Scientist: The site on this DUF3127 domain-containing protein from Bacteroidota puts arginines and aspartates on one short helical stretch, beside strands bearing polar and hydrophobic groups. How does an antibody Fv satisfy both charges so close together?

The target sequence is: MTITGTIESIEYRNTAGHEKKVVTLAPDGRQRAFVEFRGRRMDDLDAYKENDEIQVAVTLEGKISKNSGIQYNNLVAQGVSSVQ

The starting Fv is: VH: QVQLVQSGAEMKKPGSSVKVSCKASGGNFGRSTIDWVRQAPGQGLEWMGGIYIVVDKTKYAEKFQGRLTITADRATNTAYMELSSLRFEDTAIYYCARSDNTVLFPGGYHYWGQGTLVTVSS VL: DIVMTQSPLSLPVTPGEPASISCRSNQSLEERYNGNSLNWYLQRPGQSPQVLIYFISNRAPGVPDRFSGSGSGTDFTLKISRVEAEDVGVYYCMQDAVRPDTFGPGTKVDIK

The two are predicted to dock like this:
Amino acid sequence: MTITGTIESIEYRNTAGHEKKVVTLAPDGRQRAFVEFRGRRMDDLDAYKENDEIQVAVTLEGKISKNSGIQYNNLVAQGVSSVQ
Amino acid sequence: QVQLVQSGAEMKKPGSSVKVSCKASGGNFGRSTIDWVRQAPGQGLEWMGGIYIVVDKTKYAEKFQGRLTITADRATNTAYMELSSLRFEDTAIYYCARSDNTVLFPGGYHYWGQGTLVTVSS
Amino acid sequence: DIVMTQSPLSLPVTPGEPASISCRSNQSLEERYNGNSLNWYLQRPGQSPQVLIYFISNRAPGVPDRFSGSGSGTDFTLKISRVEAEDVGVYYCMQDAVRPDTFGPGTKVDIK
């Protein structure tokens, strides 16, 4: 699955050694996708900044939070390209 | 088509340095990653380090930290590695390899240079 | 660092027969990473390595369909449905999910 949109923010997180960068991607003025870049894929983001338009290949990762038991879905980046 | 052409074989003495070039043609050099991988005689492949060209960001394997320097010249589409304080154990073929880091080719070393033999002897 | 292992290390084959090579990582490539950063290379005698399979199962351009990759987590497999003489060489798996990139020790495929 591929998402195209504008980068609104890039936020570093590290929860219990699980490092990631979370991109808030805006495909349009109403929707947001929160895409996790993990491991080597975090380096791919070094070429991009806020307001860049990008295309990201993602996979869906369903999880249950160990602390809260809440079910949630992660979008996990597989690759990224500029839109041009 | 992307091609990587490396500099020629080197004969070096222990304690000296070697600098190997890797000239890329075709593709988008700036958006690529160049990794350096060596292979000692009869042995497997060992990653040494790499550079993400557009941001000039390098990463080194721990064992080479302090004596390996990787650089790139975007004007000539050429990456370099320099390995100092050479030892007999550094005798190997040194390869450069390129990744494009795109949606279509998100990983893997899709292009390899021909290799550069570095021989360290007295 | 992620340690990659391969089995077998030496694989004598008869042309026309299938071959299978196993690759294992000592950590999952999924939980902290994207899950797919596992690649296969062939190094023919006297040549540079060449990519065969990237992202577990994608054949690189020009790679024949007799080569296939599969696996997930810690266990990955390269299969050759019918070995040909040109397939002789050393096969390496490699993870690029996290630096340092690490290779398996290689599997030497040779004609028997």
């Amino acid at each position: 699955m591929t998402i195209t949109g504008t980068i609104e923010s890039i936020e570093y997180r590290n929860t219990a050694g699980h490092e990631k960068k979370v991109v808030t991607l805006a495909p349009d003025g109403r929707q947001r996708a929160f895409v996790e870049f993990r491991g080597r894929r975090m380096d791919d983001l070094d070429a991009y900044k806020e307001n860049d338009e990008i295309q990201v290949a993602v996979t869906l990762e369903g999880k249950i939070s160990k602390n809260s038991g809440i079910q949630y879905n992660n979008l996990v980046a597989q690759g990224v390209s500029s839109v041009q | 088509q992307v091609q990587l052409v490396q500099s020629g074989a080197e004969m070096k003495k222990p304690g000296s340095s070697v600098k190997v070039s890797c000239k890329a043609s075709g593709g988008n050099f700036g958006r690529s990653t160049i990794d350096w991988v060596r292979q000692a005689p009869g042995q497997g492949l060992e990653w040494m380090g790499g550079i993400y060209i557009v941001v000039d960001k390098t990463k080194y394997a721990e064992k080479f930290q302090g004596r390996l320097t990787i650089t790139a010249d975007r004007a000539t589409n050429t990456a370099y590695m320099e390995l100092s304080s050479l030892r007999f154990e550094d005798t190997a073929i040194y390869y450069c390899a390129r990744s494009d880091n795109t949606v279509l080719f998100p990983g893997g070393y899709h292009y390899w240079g021909q290799g550069t033999l570095v021989t360290v002897s007295s | 660092d992620i340690v990659m292992t391969q089995s077998p290390l030496s694989l004598p084959v008869t042309p026309g027969e299938p071959a299978s090579i196993s690759c294992r990582s000592n950590q999952s490539l999924e939980e902290r990473y994207n899950g797919n950063s596992l690649n296969w290379y062939l190094q023919r005698p006297g040549q540079s390595p060449q990519v065969l399979i990237y992202f577990i199962s994608n054949r690189a351009p020009g790679v024949p369909d007799r080569f296939s990759g599969s696996g997930s987590g810690t266990d990955f497999t390269l299969k050759i449905s019918r070995v040909e003489a040109e397939d002789v060489g050393v096969y390496y798996c490699m993870q690029d999910a996290v630096r340092p990139d690490t290779f398996g020790p290689g599997t030497k495929v040779d004609i028997k």

Colleague: At the start, heavy-chain Asp35 and light-chain Asp101 pair with target Arg40, while heavy-chain Lys57 pairs with target Asp43 and Asp46. Numbering is sequential along each chain. However plausible they sound, all structures and binding effects here are computed, not measured.

Scientist: Suppose we mutate light-chain arginine 99 to lysine. Would the antibody become a poorer binder?

Colleague: Yes, a far poorer one, by prediction. Arg99 lies against target Arg40 despite their shared charge. Flat guanidinium groups can stack, which lysine may be unable to mimic, but this design has no reliable pose to confirm that.

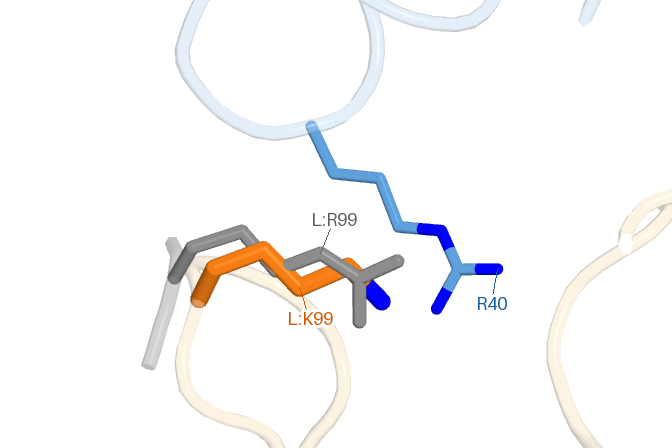
Light-chain arginine 99 to lysine beside target Arg40, with the old side chain gray, the new orange and the target blue. Throughout, dashed lines are the polar contacts of just the one model drawn; a bond that most other predictions lack is treated as absent in the text.

Scientist: Is the antibody improved by combining heavy-chain tyrosine 52 to phenylalanine, light-chain arginine 32 to lysine and light-chain asparagine 34 to glutamate?

Colleague: It appears not; predicted binding worsens greatly. The original residues contact target Asp44, His18 and Gln78, respectively. The new complex is too uncertain to interpret, and no single mutation can be blamed from this design.

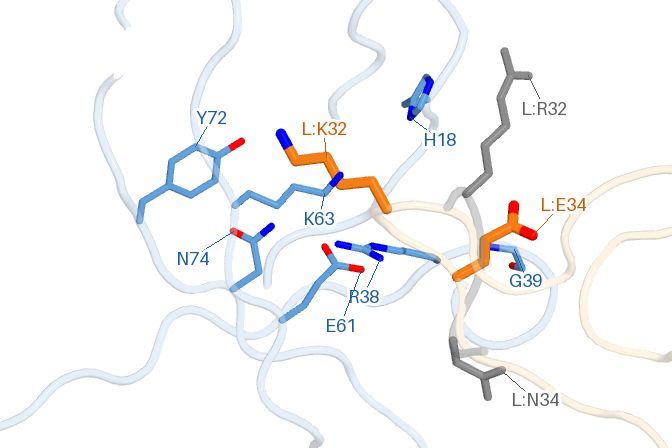
Light-chain asparagine 34 to glutamate and arginine 32 to lysine, overlaid on the earlier pose near target His18, Arg38 and Glu61.

Scientist: Can heavy-chain lysine 57 to histidine be regarded as beneficial?

Colleague: No, it is predicted to be highly detrimental. Lys57 forms salt bridges with target Asp43 and Asp46. Histidine's placement is unresolved, but a shorter, mostly neutral side chain probably cannot maintain them.

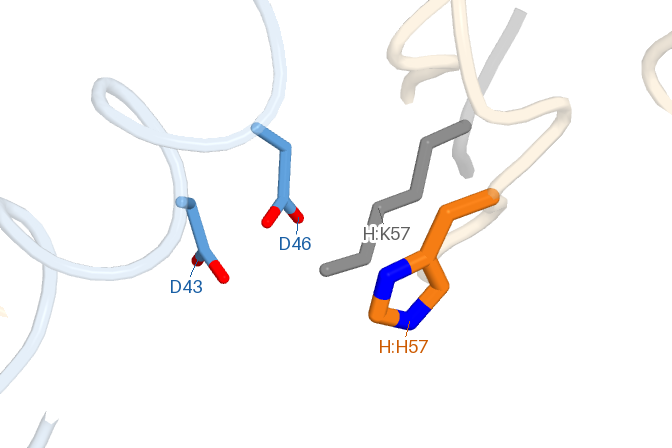
Heavy-chain lysine 57 to histidine beside target Asp43 and Asp46.

Scientist: Does light-chain valine 98 to glycine help or hurt?

Colleague: It hurts modelled binding badly. Valine only grazes target Arg40, and glycine makes no lasting contact, so contacts explain little. Glycine may loosen the loop that presents light-chain Ala97, Arg99 and Asp101 to that arginine.

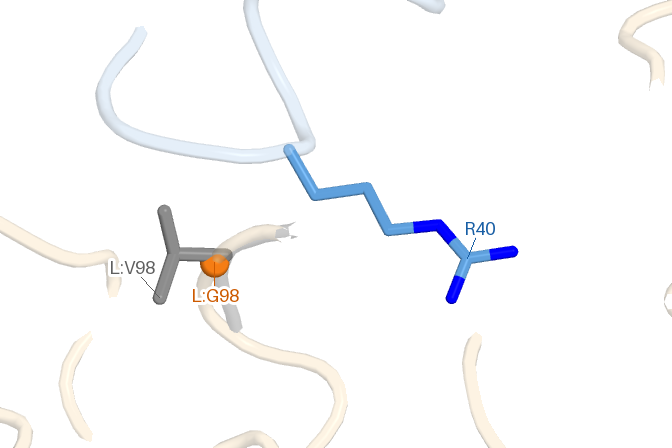
Light-chain valine 98 to glycine near target Arg40.

Scientist: What is your verdict on heavy-chain tyrosine 52 to tryptophan: a help, a hindrance, or neither?

Colleague: A major hindrance, as computed. Tyrosine hydrogen-bonds to the backbone of target Asp44, whereas tryptophan merely rests against Asp43 and Asp44. Light-chain contacts with target Gly39 and Gln78 are also lost, suggesting that the larger ring shifts the antibody.

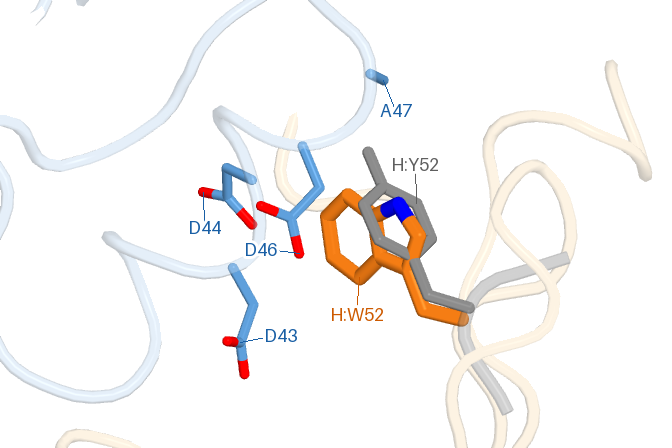
Heavy-chain tyrosine 52 to tryptophan with target Asp43, Asp44, Asp46 and Ala47.

Scientist: Does light-chain arginine 32 to lysine, on its own, hurt binding?

Colleague: No, it is predicted to help, and this design becomes the parent sequence for further mutations. Both side chains lie against target His18, so the contacts do not explain the gain.

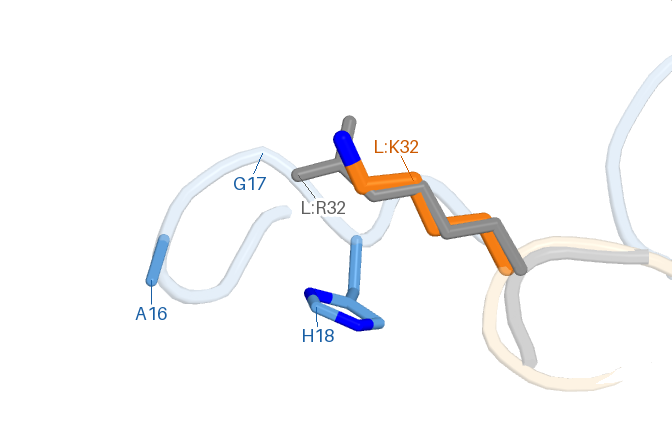
Light-chain arginine 32 to lysine near target Ala16, Gly17 and His18.

Scientist: Suppose we then mutate light-chain lysine 32 to proline. Would that make a poorer binder?

Colleague: Yes, a much poorer one is expected, with no trustworthy pose. Proline probably cannot reproduce lysine's contact with target His18, and its constrained backbone may distort the loop.

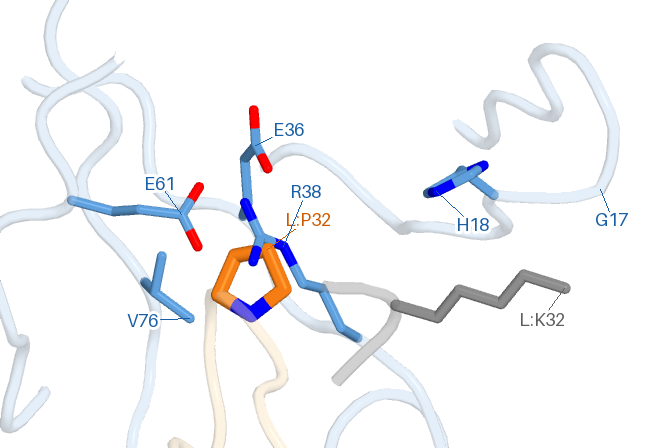
Light-chain lysine 32 to proline, overlaid on the earlier pose near target Gly17, His18 and Arg38.

Scientist: Is the parent sequence improved by light-chain asparagine 34 to glutamate alone?

Colleague: It appears not; computed binding falls sharply. Asn34 hydrogen-bonds to target Gln78 through both backbone and side chain. Glutamate yields no dependable pose; its extra length and charge may disrupt that arrangement. This mutation could also account for the earlier triple's decline.

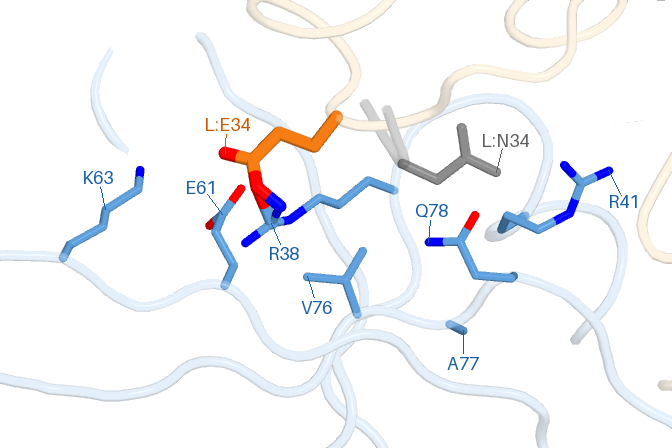
Light-chain asparagine 34 to glutamate with target Arg38, Arg41, Glu61 and Gln78.

Scientist: Can three light-chain mutations together be considered beneficial: glutamate 30 to tyrosine, tyrosine 33 to leucine and arginine 99 to isoleucine?

Colleague: No, they are strongly detrimental in the prediction. Glu30 has no persistent contact, but Tyr33 meets target Arg38 and Gly39, and Arg99 meets target Arg40. Disturbing those contacts may be responsible, although the new pose is uncertain and the effects cannot be separated.

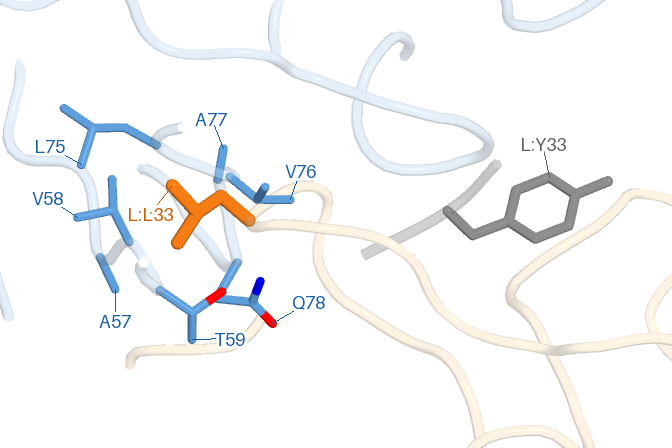
Light-chain tyrosine 33 to leucine, overlaid on the earlier pose with target Thr59, Val76 and Gln78.

Scientist: Does heavy-chain tyrosine 52 to leucine help or hurt?

Colleague: It helps predicted binding and enters the parent sequence. Tyrosine touches target Asp43, Asp44 and Asp46 and bonds to the Asp44 backbone; leucine touches only Asp46. That hydrogen bond therefore seems dispensable, and a smaller side chain may fit this helix better.

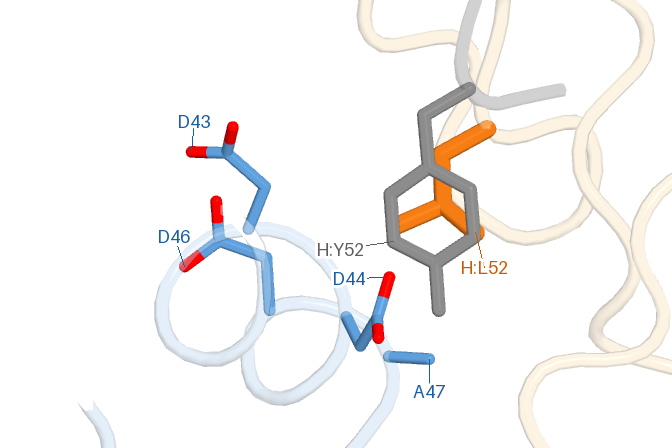
Heavy-chain tyrosine 52 to leucine with target Asp43, Asp44, Asp46 and Ala47.

Scientist: How do you judge light-chain asparagine 36 to serine: a help, a hindrance, or neither?

Colleague: A large hindrance to modelled binding. Asparagine hydrogen-bonds to target Gln78, while serine, presumably too short, scarcely reaches it. Light-chain Glu31 also loses its backbone bond to target Arg38. New heavy-chain contacts with target Arg40, Asp44 and Gln78 apparently cannot compensate.

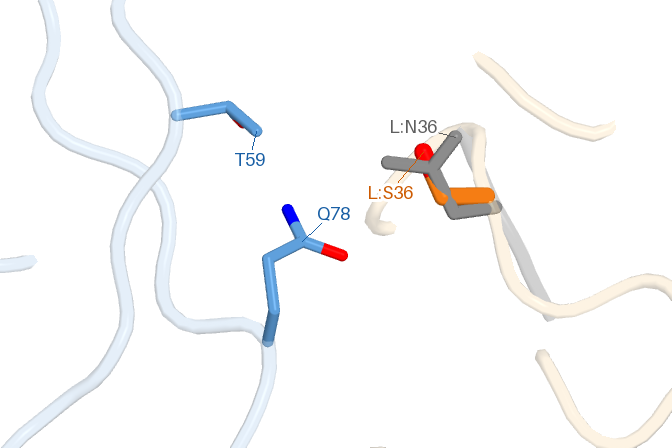
Light-chain asparagine 36 to serine beside target Thr59 and Gln78.

Scientist: Does it hurt to combine heavy-chain leucine 52 to glutamine, heavy-chain valine 54 to lysine and light-chain phenylalanine 55 to alanine?

Colleague: No, it is expected to help binding, and all three join the parent sequence. Gln52 trades leucine's contact with target Asp46 for a hydrogen bond to the Asp43 backbone. Lys54 keeps valine's contact with target Ala47 and adds a bond to its backbone. Ala55 gives up phenylalanine's contact with target Gln78. Heavy-chain Ser99 and Asn101 also gain hydrogen bonds to target Arg40 and Asp44, respectively. Better polar pairing along the helix may explain the gain, but no mutation can be credited alone.

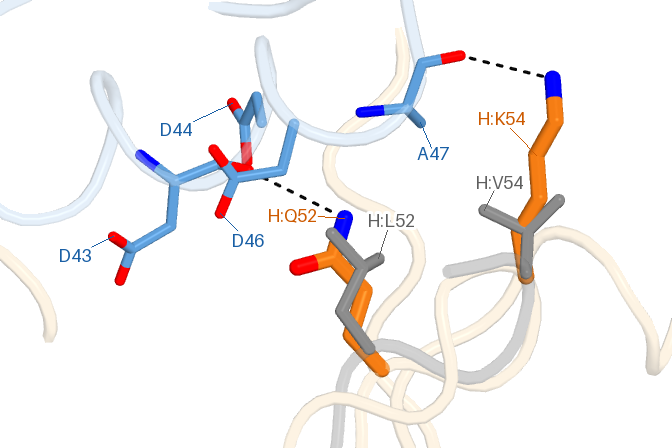
Heavy-chain leucine 52 to glutamine and valine 54 to lysine with target Asp43, Asp44, Asp46 and Ala47.

Scientist: Suppose we introduce light-chain lysine 32 to isoleucine. Would binding be poorer?

Colleague: Yes, poorer in the prediction. Isoleucine touches target His18 just as lysine does, so the contacts leave the loss unexplained.

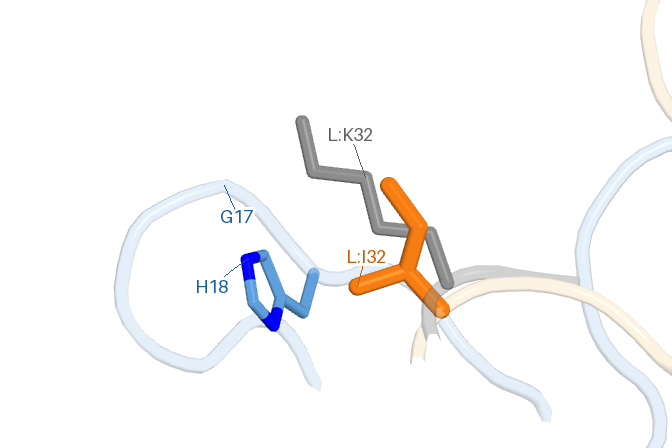
Light-chain lysine 32 to isoleucine near target Gly17 and His18.

Scientist: Is the antibody improved by light-chain asparagine 34 to tyrosine?

Colleague: It appears not; modelled binding worsens. Tyrosine reaches target Glu61 and Val76 and bonds to the Leu60 backbone. Its own backbone still bonds to target Gln78, but the side-chain bond disappears. Light-chain Asn36 swaps its side-chain bond to Gln78 for a backbone one, and light-chain Tyr33 loses its bond to target Arg38. Those losses seem to outweigh the added reach.

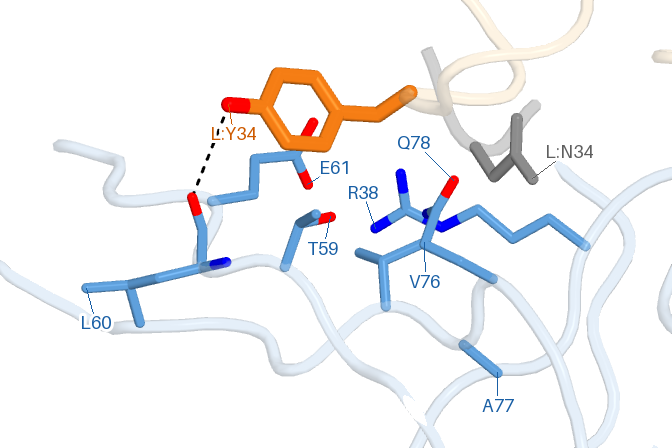
Light-chain asparagine 34 to tyrosine with target Leu60, Glu61, Val76 and Gln78.

Scientist: Can heavy-chain asparagine 101 to tryptophan be regarded as beneficial?

Colleague: No, it is predicted to be detrimental. Tryptophan keeps the backbone bond with target Val80 and the packing against Arg41 and Asp44, and adds contact with Arg40. Light-chain Ser37 gains a bond to target Arg41. However, asparagine's hydrogen bond to target Asp44 is lost, which may leave that carboxylate poorly satisfied.

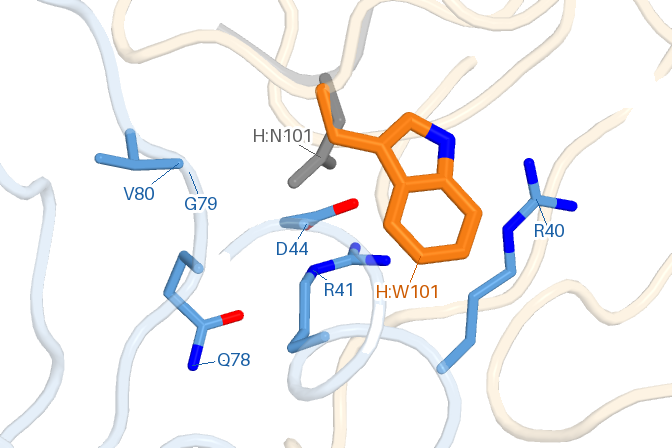
Heavy-chain asparagine 101 to tryptophan with target Arg40, Arg41, Asp44 and Val80.

Scientist: Which design is best overall?

Colleague: The one carrying heavy-chain Gln52 and Lys54 with light-chain Lys32 and Ala55, predicted to bind far better than the start: VH: QVQLVQSGAEMKKPGSSVKVSCKASGGNFGRSTIDWVRQAPGQGLEWMGGIQIKVDKTKYAEKFQGRLTITADRATNTAYMELSSLRFEDTAIYYCARSDNTVLFPGGYHYWGQGTLVTVSS VL: DIVMTQSPLSLPVTPGEPASISCRSNQSLEEKYNGNSLNWYLQRPGQSPQVLIYAISNRAPGVPDRFSGSGSGTDFTLKISRVEAEDVGVYYCMQDAVRPDTFGPGTKVDIK

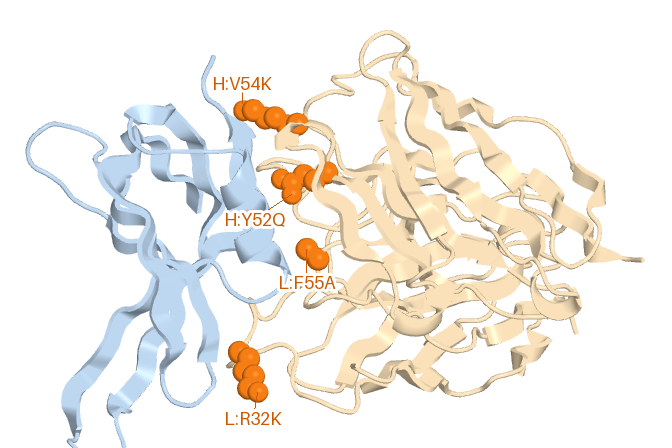
The whole final complex, with the target pale blue, the antibody pale orange and the side chains that differ from the start as orange spheres.

Scientist: What does this target want from a binder?

Colleague: The predictions favor matching the helix charge by charge: heavy-chain Asp35 and light-chain Asp101 for target Arg40, and heavy-chain Lys57 and Lys59 for the target aspartates. Light-chain Arg99 is the exception, preferred beside Arg40 despite its charge. The best design also bonds to the helix through heavy-chain Gln52, Lys54, Ser99 and Asn101, while hydrophobic heavy-chain Val103 covers the strands around target Val80. In the light chain, the predictions favor asparagines at 34 and 36 for target Gln78, and lysine at 32 against target His18.

They disfavor tryptophan at heavy-chain 52 or 101, histidine at heavy-chain 57, proline or isoleucine at light-chain 32, glycine at light-chain 98, and trading a well-placed amide for a larger side chain that simply touches more of the target.